Biochemist: The target is an adenosylcobinamide kinase from Bacillota, possibly just one domain of it. Where is the site?

Structural biologist: On a mostly helical surface with an adjoining strand and loops, mixing hydrophobic and charged side chains. All structures and outcomes here are computed, not measured.

Biochemist: The target sequence is MVLIIGGAYQGKTEAALEIAGKEPDRVMNRVHEWIRGRMEAGADQDEIRDELFAIAEHRKDMIFVADEIGCGIVPVDAFERKYRETAGRILCDLAKQADEVYRVVAGIPGKIKG

The starting minibinder, 75 residues long, is SPRVERELEQFRRLSPEQRRRARSFARIFLKAQGIDAPDPDDDSEESNRRLLRQLDPFGLGPVILAYYAAAAARN

Computed backbone of the complex, before any changes:
């Protein structure tokens, strides 16, 4: 599968749709928000990772899109710190599994793996 | 669709807790994609069918069914 990362509003969705072509349903957008939602529902890191990898194994042509988490100011709130750590670890694991990884900066995708 | 109806049969065979967790997963996934999904506490057959229809373009019905059936086996 493909992973696309970058800061918020950097054009990641557009890059994903270009790769998807006629198959926009290959794109799972806002994976970082899905991770947050799972944590808010009480899932731990291992459960969230297993769910995400089950998707990737079932749909090997998936394109995952996520904001990079953990750049900037360390949050004061304990949940936000745990989210930052959890999302970062899961996205690293996803990148290790991915065939290709792109980082998008200012609308320009750069392949960093594959 | 025949695929959604087969998945609904399998979904019905899950325990109430397995179905609740599967609905919660699916709702969070669909919400992240900008799709309004049924209430995760609504276990009616119509609600579950709608949920599976919404997942169908993504091919995620089988994933959710297999994952949450296997989770029960691990308990």

Binder Tyr67, in helix 4, lies against target Asp50 and Glu51. What's the likely effect of Y67H?

Structural biologist: A predicted gain in binding, so this becomes the current lead. Histidine keeps both contacts, and its smaller polar ring may suit the acidic surface better.

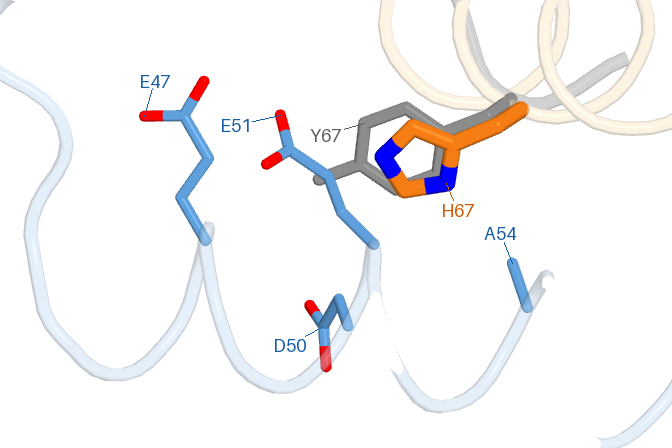
Y67H near target Asp50 and Glu51, with the old side chain gray, the new one orange and target residues blue. Only one of the repeated predictions is pictured each time, with dashes for its possible hydrogen bonds; a bond that most other predictions lack is treated as absent in the text.

Biochemist: Binder Ala32 and Gln33, in helix 2, hydrogen-bond to target Arg30 and Asn29, respectively; Val63 covers target Ala54, Ile55 and His58. Are A32S, Q33E and V63A together harmful or helpful?

Structural biologist: Predicted harmful, with no reliable placement of the binder. Lost hydrophobic packing or the added charge could be responsible.

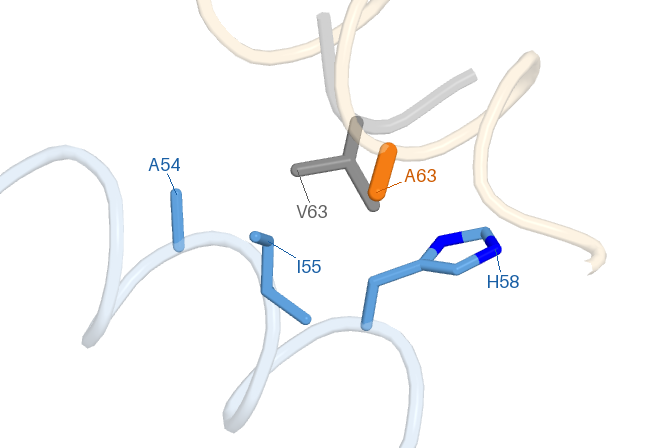
V63A beside target Ala54, Ile55 and His58.

Biochemist: Binder Ile28, in helix 2, rests on target Trp34, Gly37 and Arg38. Which way does I28H shift predicted affinity?

Structural biologist: Upward, by prediction, and we keep it. Histidine hydrogen-bonds to the backbone of target Gly37, and binder Phe25 gains a backbone hydrogen bond to target Trp34. Glycine leaves its backbone accessible, which probably rewards a polar partner.

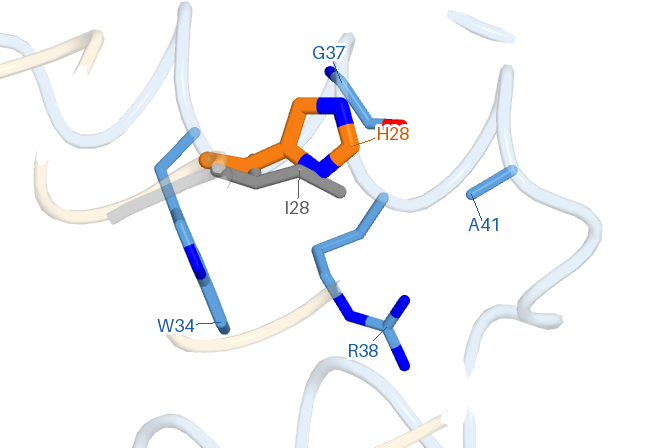
I28H beside target Trp34, Gly37 and Arg38.

Biochemist: Binder His67 now contacts target Asp50, Glu51 and Ala54. Is H67T worth synthesizing, going by its predicted binding?

Structural biologist: No, it is predicted to bind worse. Threonine only grazes target Glu51 and Ala54, apparently too short to replace the ring, and binder Phe25 loses its backbone hydrogen bond.

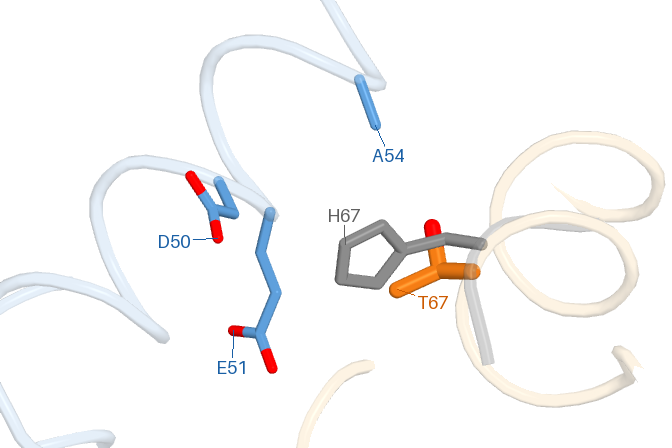
H67T beside target Asp50, Glu51 and Ala54.

Biochemist: Binder Ala32 sits against target Trp34, while Pro62 in helix 4 skims target His58. Is A32L with P62E expected to make a weaker binder?

Structural biologist: Yes, much weaker in the prediction, and no dependable complex emerges. Leucine may crowd a tight spot, though the glutamate could also be to blame.

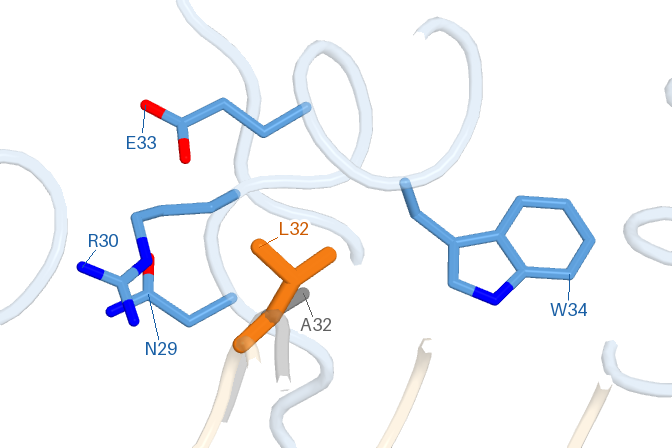
A32L among target Asn29, Arg30, Glu33 and Trp34.

Biochemist: Neither binder Pro40, in a loop, nor Ala71, in helix 4, steadily touches the target. What should P40A with A71R do?

Structural biologist: They're expected to improve binding, and both join the current lead. Arg71 forms a salt bridge with target Asp50 while Ala40 stays off the interface. Binder Ala32 also settles against target Arg30, and binder Phe58 against target Asp25. The charge pairing is a plausible cause, but isn't tested alone.

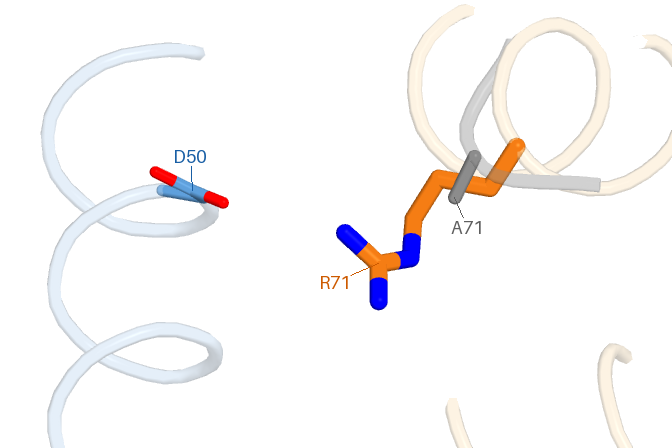
A71R beside target Asp50.

Biochemist: Binder Tyr68, in helix 4, hydrogen-bonds to target Glu51. Does Y68T help or harm?

Structural biologist: It's predicted to be very harmful. Threonine makes no lasting contact, and binder Phe25 loses its backbone hydrogen bond. A hydroxyl presumably needs tyrosine's length to reach the carboxylate.

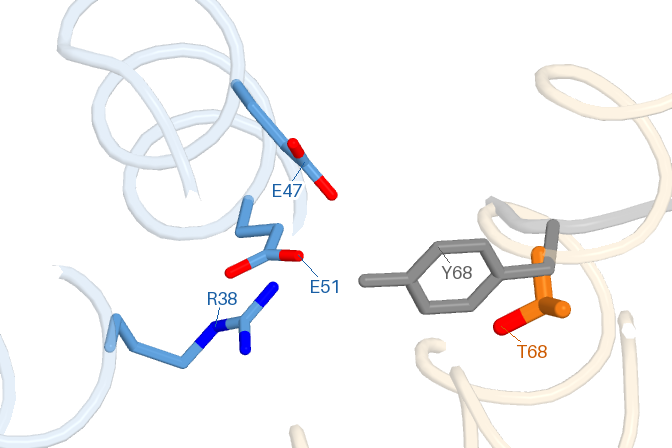
Y68T near target Arg38, Glu47 and Glu51.

Biochemist: In binder helix 2, Phe25 lies on target Trp34, Glu51 and Ile55, His28 bonds to target Gly37, and Phe29 meets target Met28. Where do F25Y, H28Y and F29Y together send computed affinity?

Structural biologist: Sharply downward, the prediction says, leaving the binder's position uncertain. Three larger side chains may overfill this face, but I can't single one out.

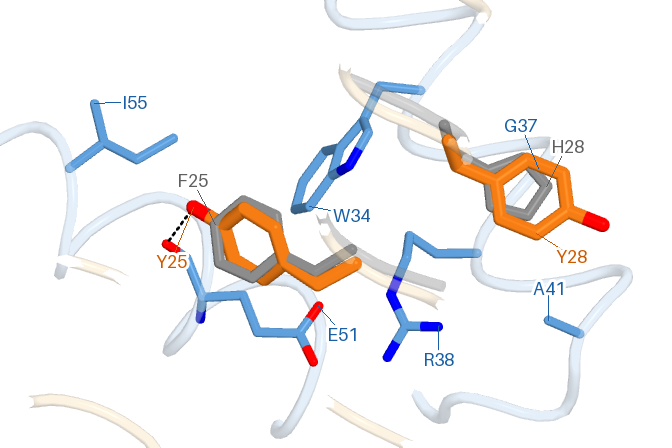
F25Y and H28Y near target Trp34, Gly37, Arg38, Glu51 and Ile55.

Biochemist: Back to binder His67, over target Asp50, Glu51 and Ala54. Is H67V worth making?

Structural biologist: No, weaker binding is expected. Valine scarcely reaches target Glu51 and Ala54. With threonine faring similarly, the problem seems to be a short, branched shape, whether polar or not.

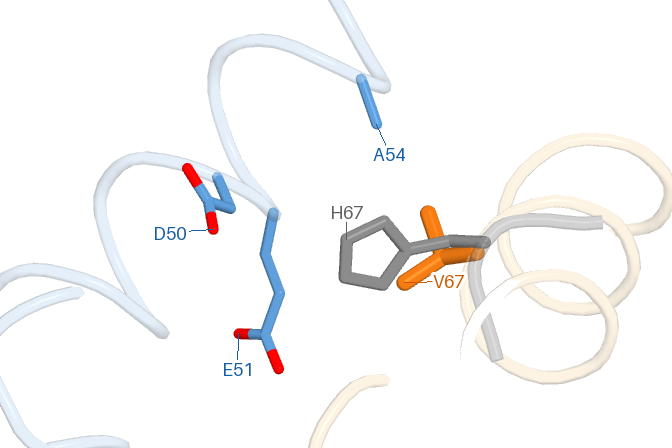
H67V beside target Asp50, Glu51 and Ala54.

Biochemist: Binder Pro62 only brushes target His58. Is P62S predicted to weaken binding?

Structural biologist: Not weaker, just about equivalent in the prediction, so the current lead stands. Serine has no steady contact, suggesting that proline's light touch contributes little.

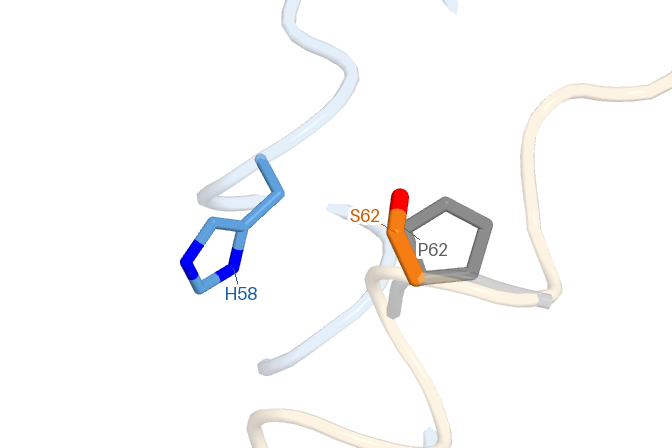
P62S near target His58.

Biochemist: Binder Ser24 hydrogen-bonds to target Arg38, and His28 to target Gly37. Phe58, in binder helix 3, rests on target Asp25 and bonds through its backbone to target Arg59. What's the likely effect of S24I, H28N and F58K?

Structural biologist: A predicted loss in binding. Lys58 adds a salt bridge to target Asp25 and a hydrogen bond to the backbone of target Val27. But Ile24 and Asn28 lose their predecessors' hydrogen bonds, and binder Phe25 loses its own, which may outweigh those gains.

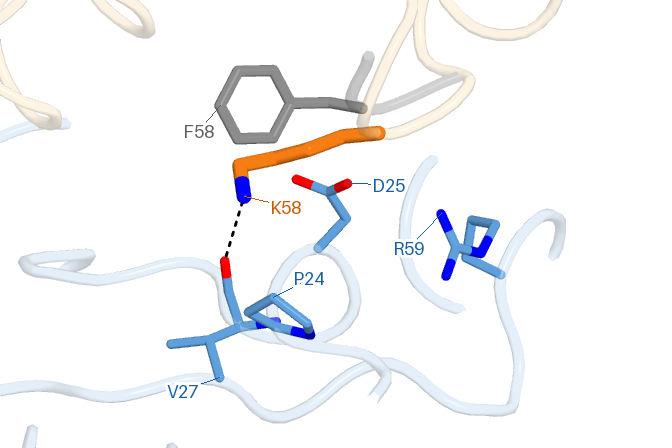
F58K beside target Asp25, Val27 and Arg59.

Biochemist: Binder Phe25 covers target Trp34, Glu51 and Ile55, Phe29 touches target Met28, and Pro57 in helix 3 grazes target Asp25. Are F25H, F29Y and P57A together harmful or helpful?

Structural biologist: Severely harmful, as modelled, with no trustworthy binding arrangement. Making both phenylalanines more polar may spoil their hydrophobic packing, though the effects can't be separated.

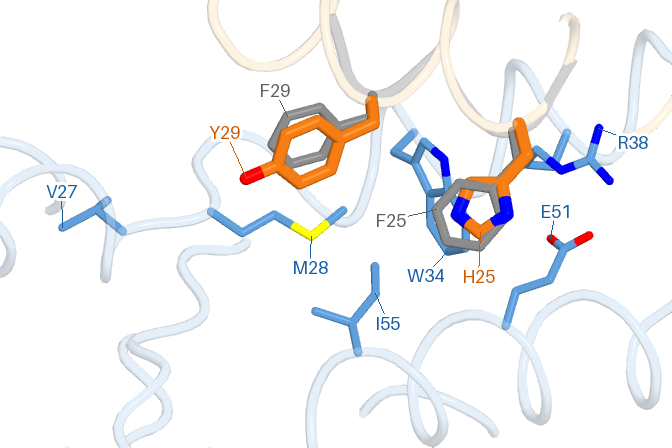
F25H and F29Y near target Met28, Trp34, Glu51 and Ile55.

Biochemist: Binder Leu60, in helix 4, leans on target Ile55. In which direction is L60W expected to move affinity?

Structural biologist: Downward; predicted affinity drops. Tryptophan keeps that contact and reaches target Met62, but binder Phe58 loses its hold on target Asp25 and Arg59. The bulky ring probably displaces its neighbor.

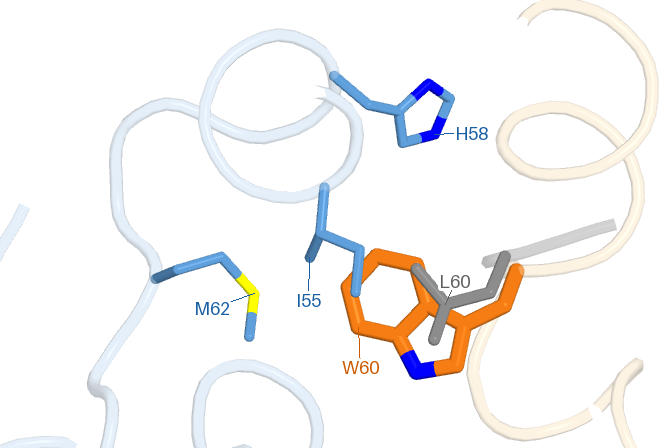
L60W beside target Ile55, His58 and Met62.

Biochemist: Take binder Phe58 itself, against target Asp25 and Arg59. Is F58W worth synthesizing?

Structural biologist: Yes, it is predicted to bind more tightly, and it becomes the current lead. Tryptophan retains both contacts and hydrogen-bonds to the backbone of target Val27. Its ring NH, a donor phenylalanine lacks, likely explains the gain.

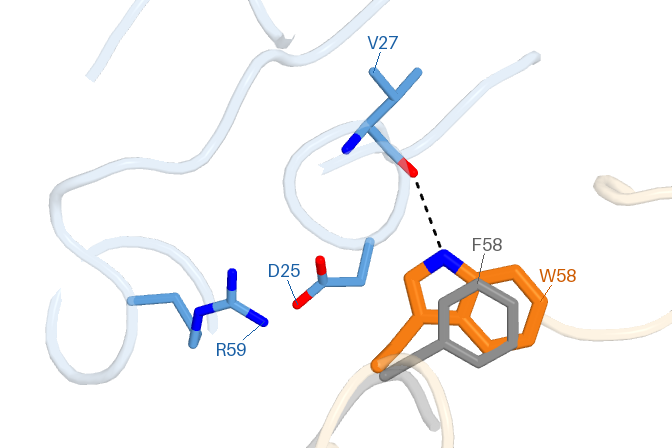
F58W beside target Asp25, Val27 and Arg59.

Biochemist: Binder Phe25 packs against target Trp34, Glu51 and Ile55, and Arg71 pairs with target Asp50. Does F25Y with R71H weaken modelled binding?

Structural biologist: Yes, greatly, by prediction. Tyr25 keeps the packing but trades the hydrogen bond to target Trp34 for one to the backbone of target Glu51, while His71 loses the salt bridge. Either change could be costly.

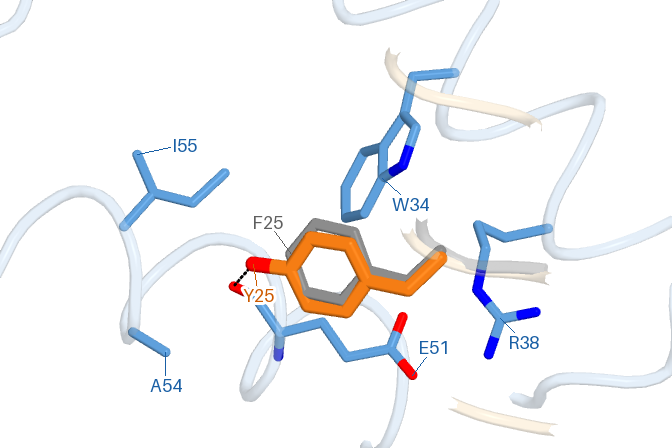
F25Y among target Trp34, Arg38, Glu51 and Ile55.

Biochemist: Binder Glu17 in helix 2 and Asp56 in helix 3 lack steady target contacts; Leu60 touches target Ile55. What do you expect from E17K, D56Q and L60M?

Structural biologist: A gain in computed binding, and all three carry forward. Met60 still meets target Ile55, and the others stay clear. Methionine's flexibility, or less negative charge facing an acidic site, might help, but the contacts don't settle it.

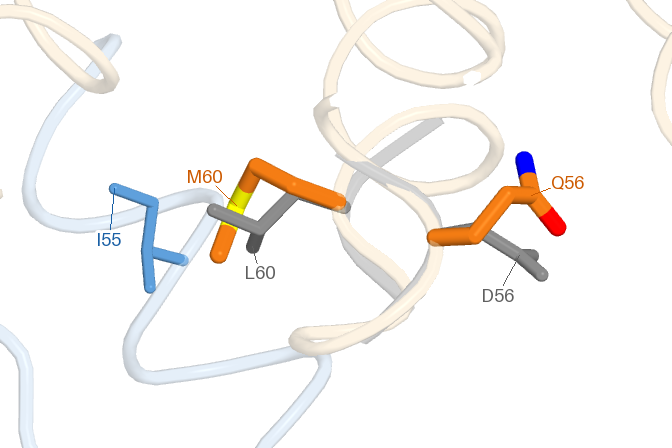
L60M and D56Q, with target Ile55.

Biochemist: Binder Phe11, Gln18 and Leu51, in helices 1, 2 and 3, have no stable target contact. Do F11L, Q18F and L51I together help or harm?

Structural biologist: They're predicted to help, and enter the current lead. None engages the target, yet binder Tyr68 gains a hydrogen bond to target Glu47 while losing its packing against target Glu51, and binder Ala32 rests against target Trp34. Any effect is presumably indirect, perhaps through helix packing.

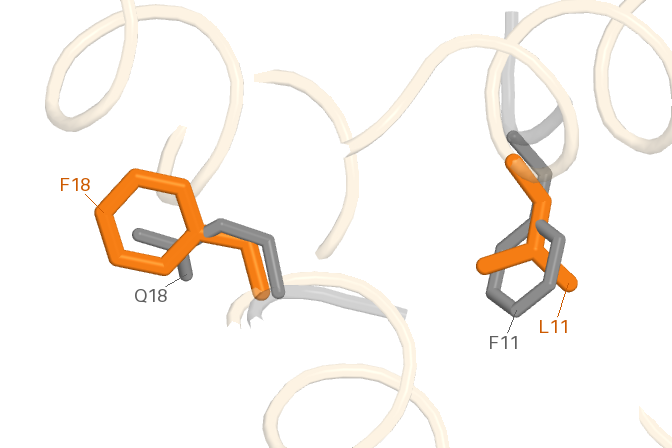
F11L and Q18F, with no target residue close enough to draw.

Biochemist: Binder Pro57 just skims target Asp25. Which way does P57L shift predicted affinity?

Structural biologist: Neither direction; affinity is expected to be about unchanged, and proline stays. Leucine's contact is equally faint, so this position appears peripheral.

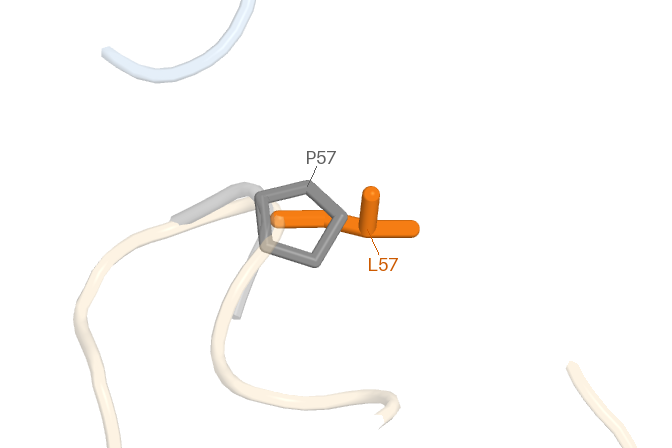
P57L, with no target residue close enough to draw.

Biochemist: Which design is best overall?

Structural biologist: The mutant combining F11L, E17K, Q18F, I28H, P40A, L51I, D56Q, F58W, L60M, Y67H and A71R. Its predicted binding is far better than the starting design's, and its interface is confidently modelled.

Its sequence is SPRVERELEQLRRLSPKFRRRARSFARHFLKAQGIDAPDADDDSEESNRRILRQLQPWGMGPVILAHYAARAARN

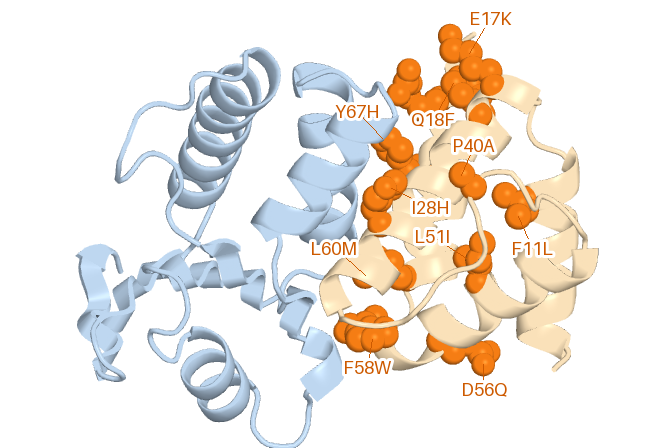
The final complex, with the target pale blue, the binder pale orange and side chains that differ from the start as orange spheres.

Biochemist: What does this target want from a binder?

Structural biologist: The predictions favor a hydrophobic center with polar contacts around it. Binder Phe25, Phe29, Met60 and Val63 cover target Trp34, Met28 and Ile55, with small Ala32 alongside. Binder His28 and Trp58 offer ring hydrogen bonds to the target backbone at Gly37 and Val27, while binder Ser24 and Gln33 bond to target Arg38 and Asn29.

Facing the target's acidic Glu47, Asp50 and Glu51, they favor polar side chains with reach: binder Arg21, His67 and Tyr68. Arg71 may help, though its salt bridge is not among the final design's contacts.

They disfavor short side chains at binder positions 67 and 68, and tryptophan at 60. Replacing binder Phe25, Phe29 or Ala32 also looks risky, although those substitutions only appear in combinations. Binder positions 57 and 62 seem to leave room for variation.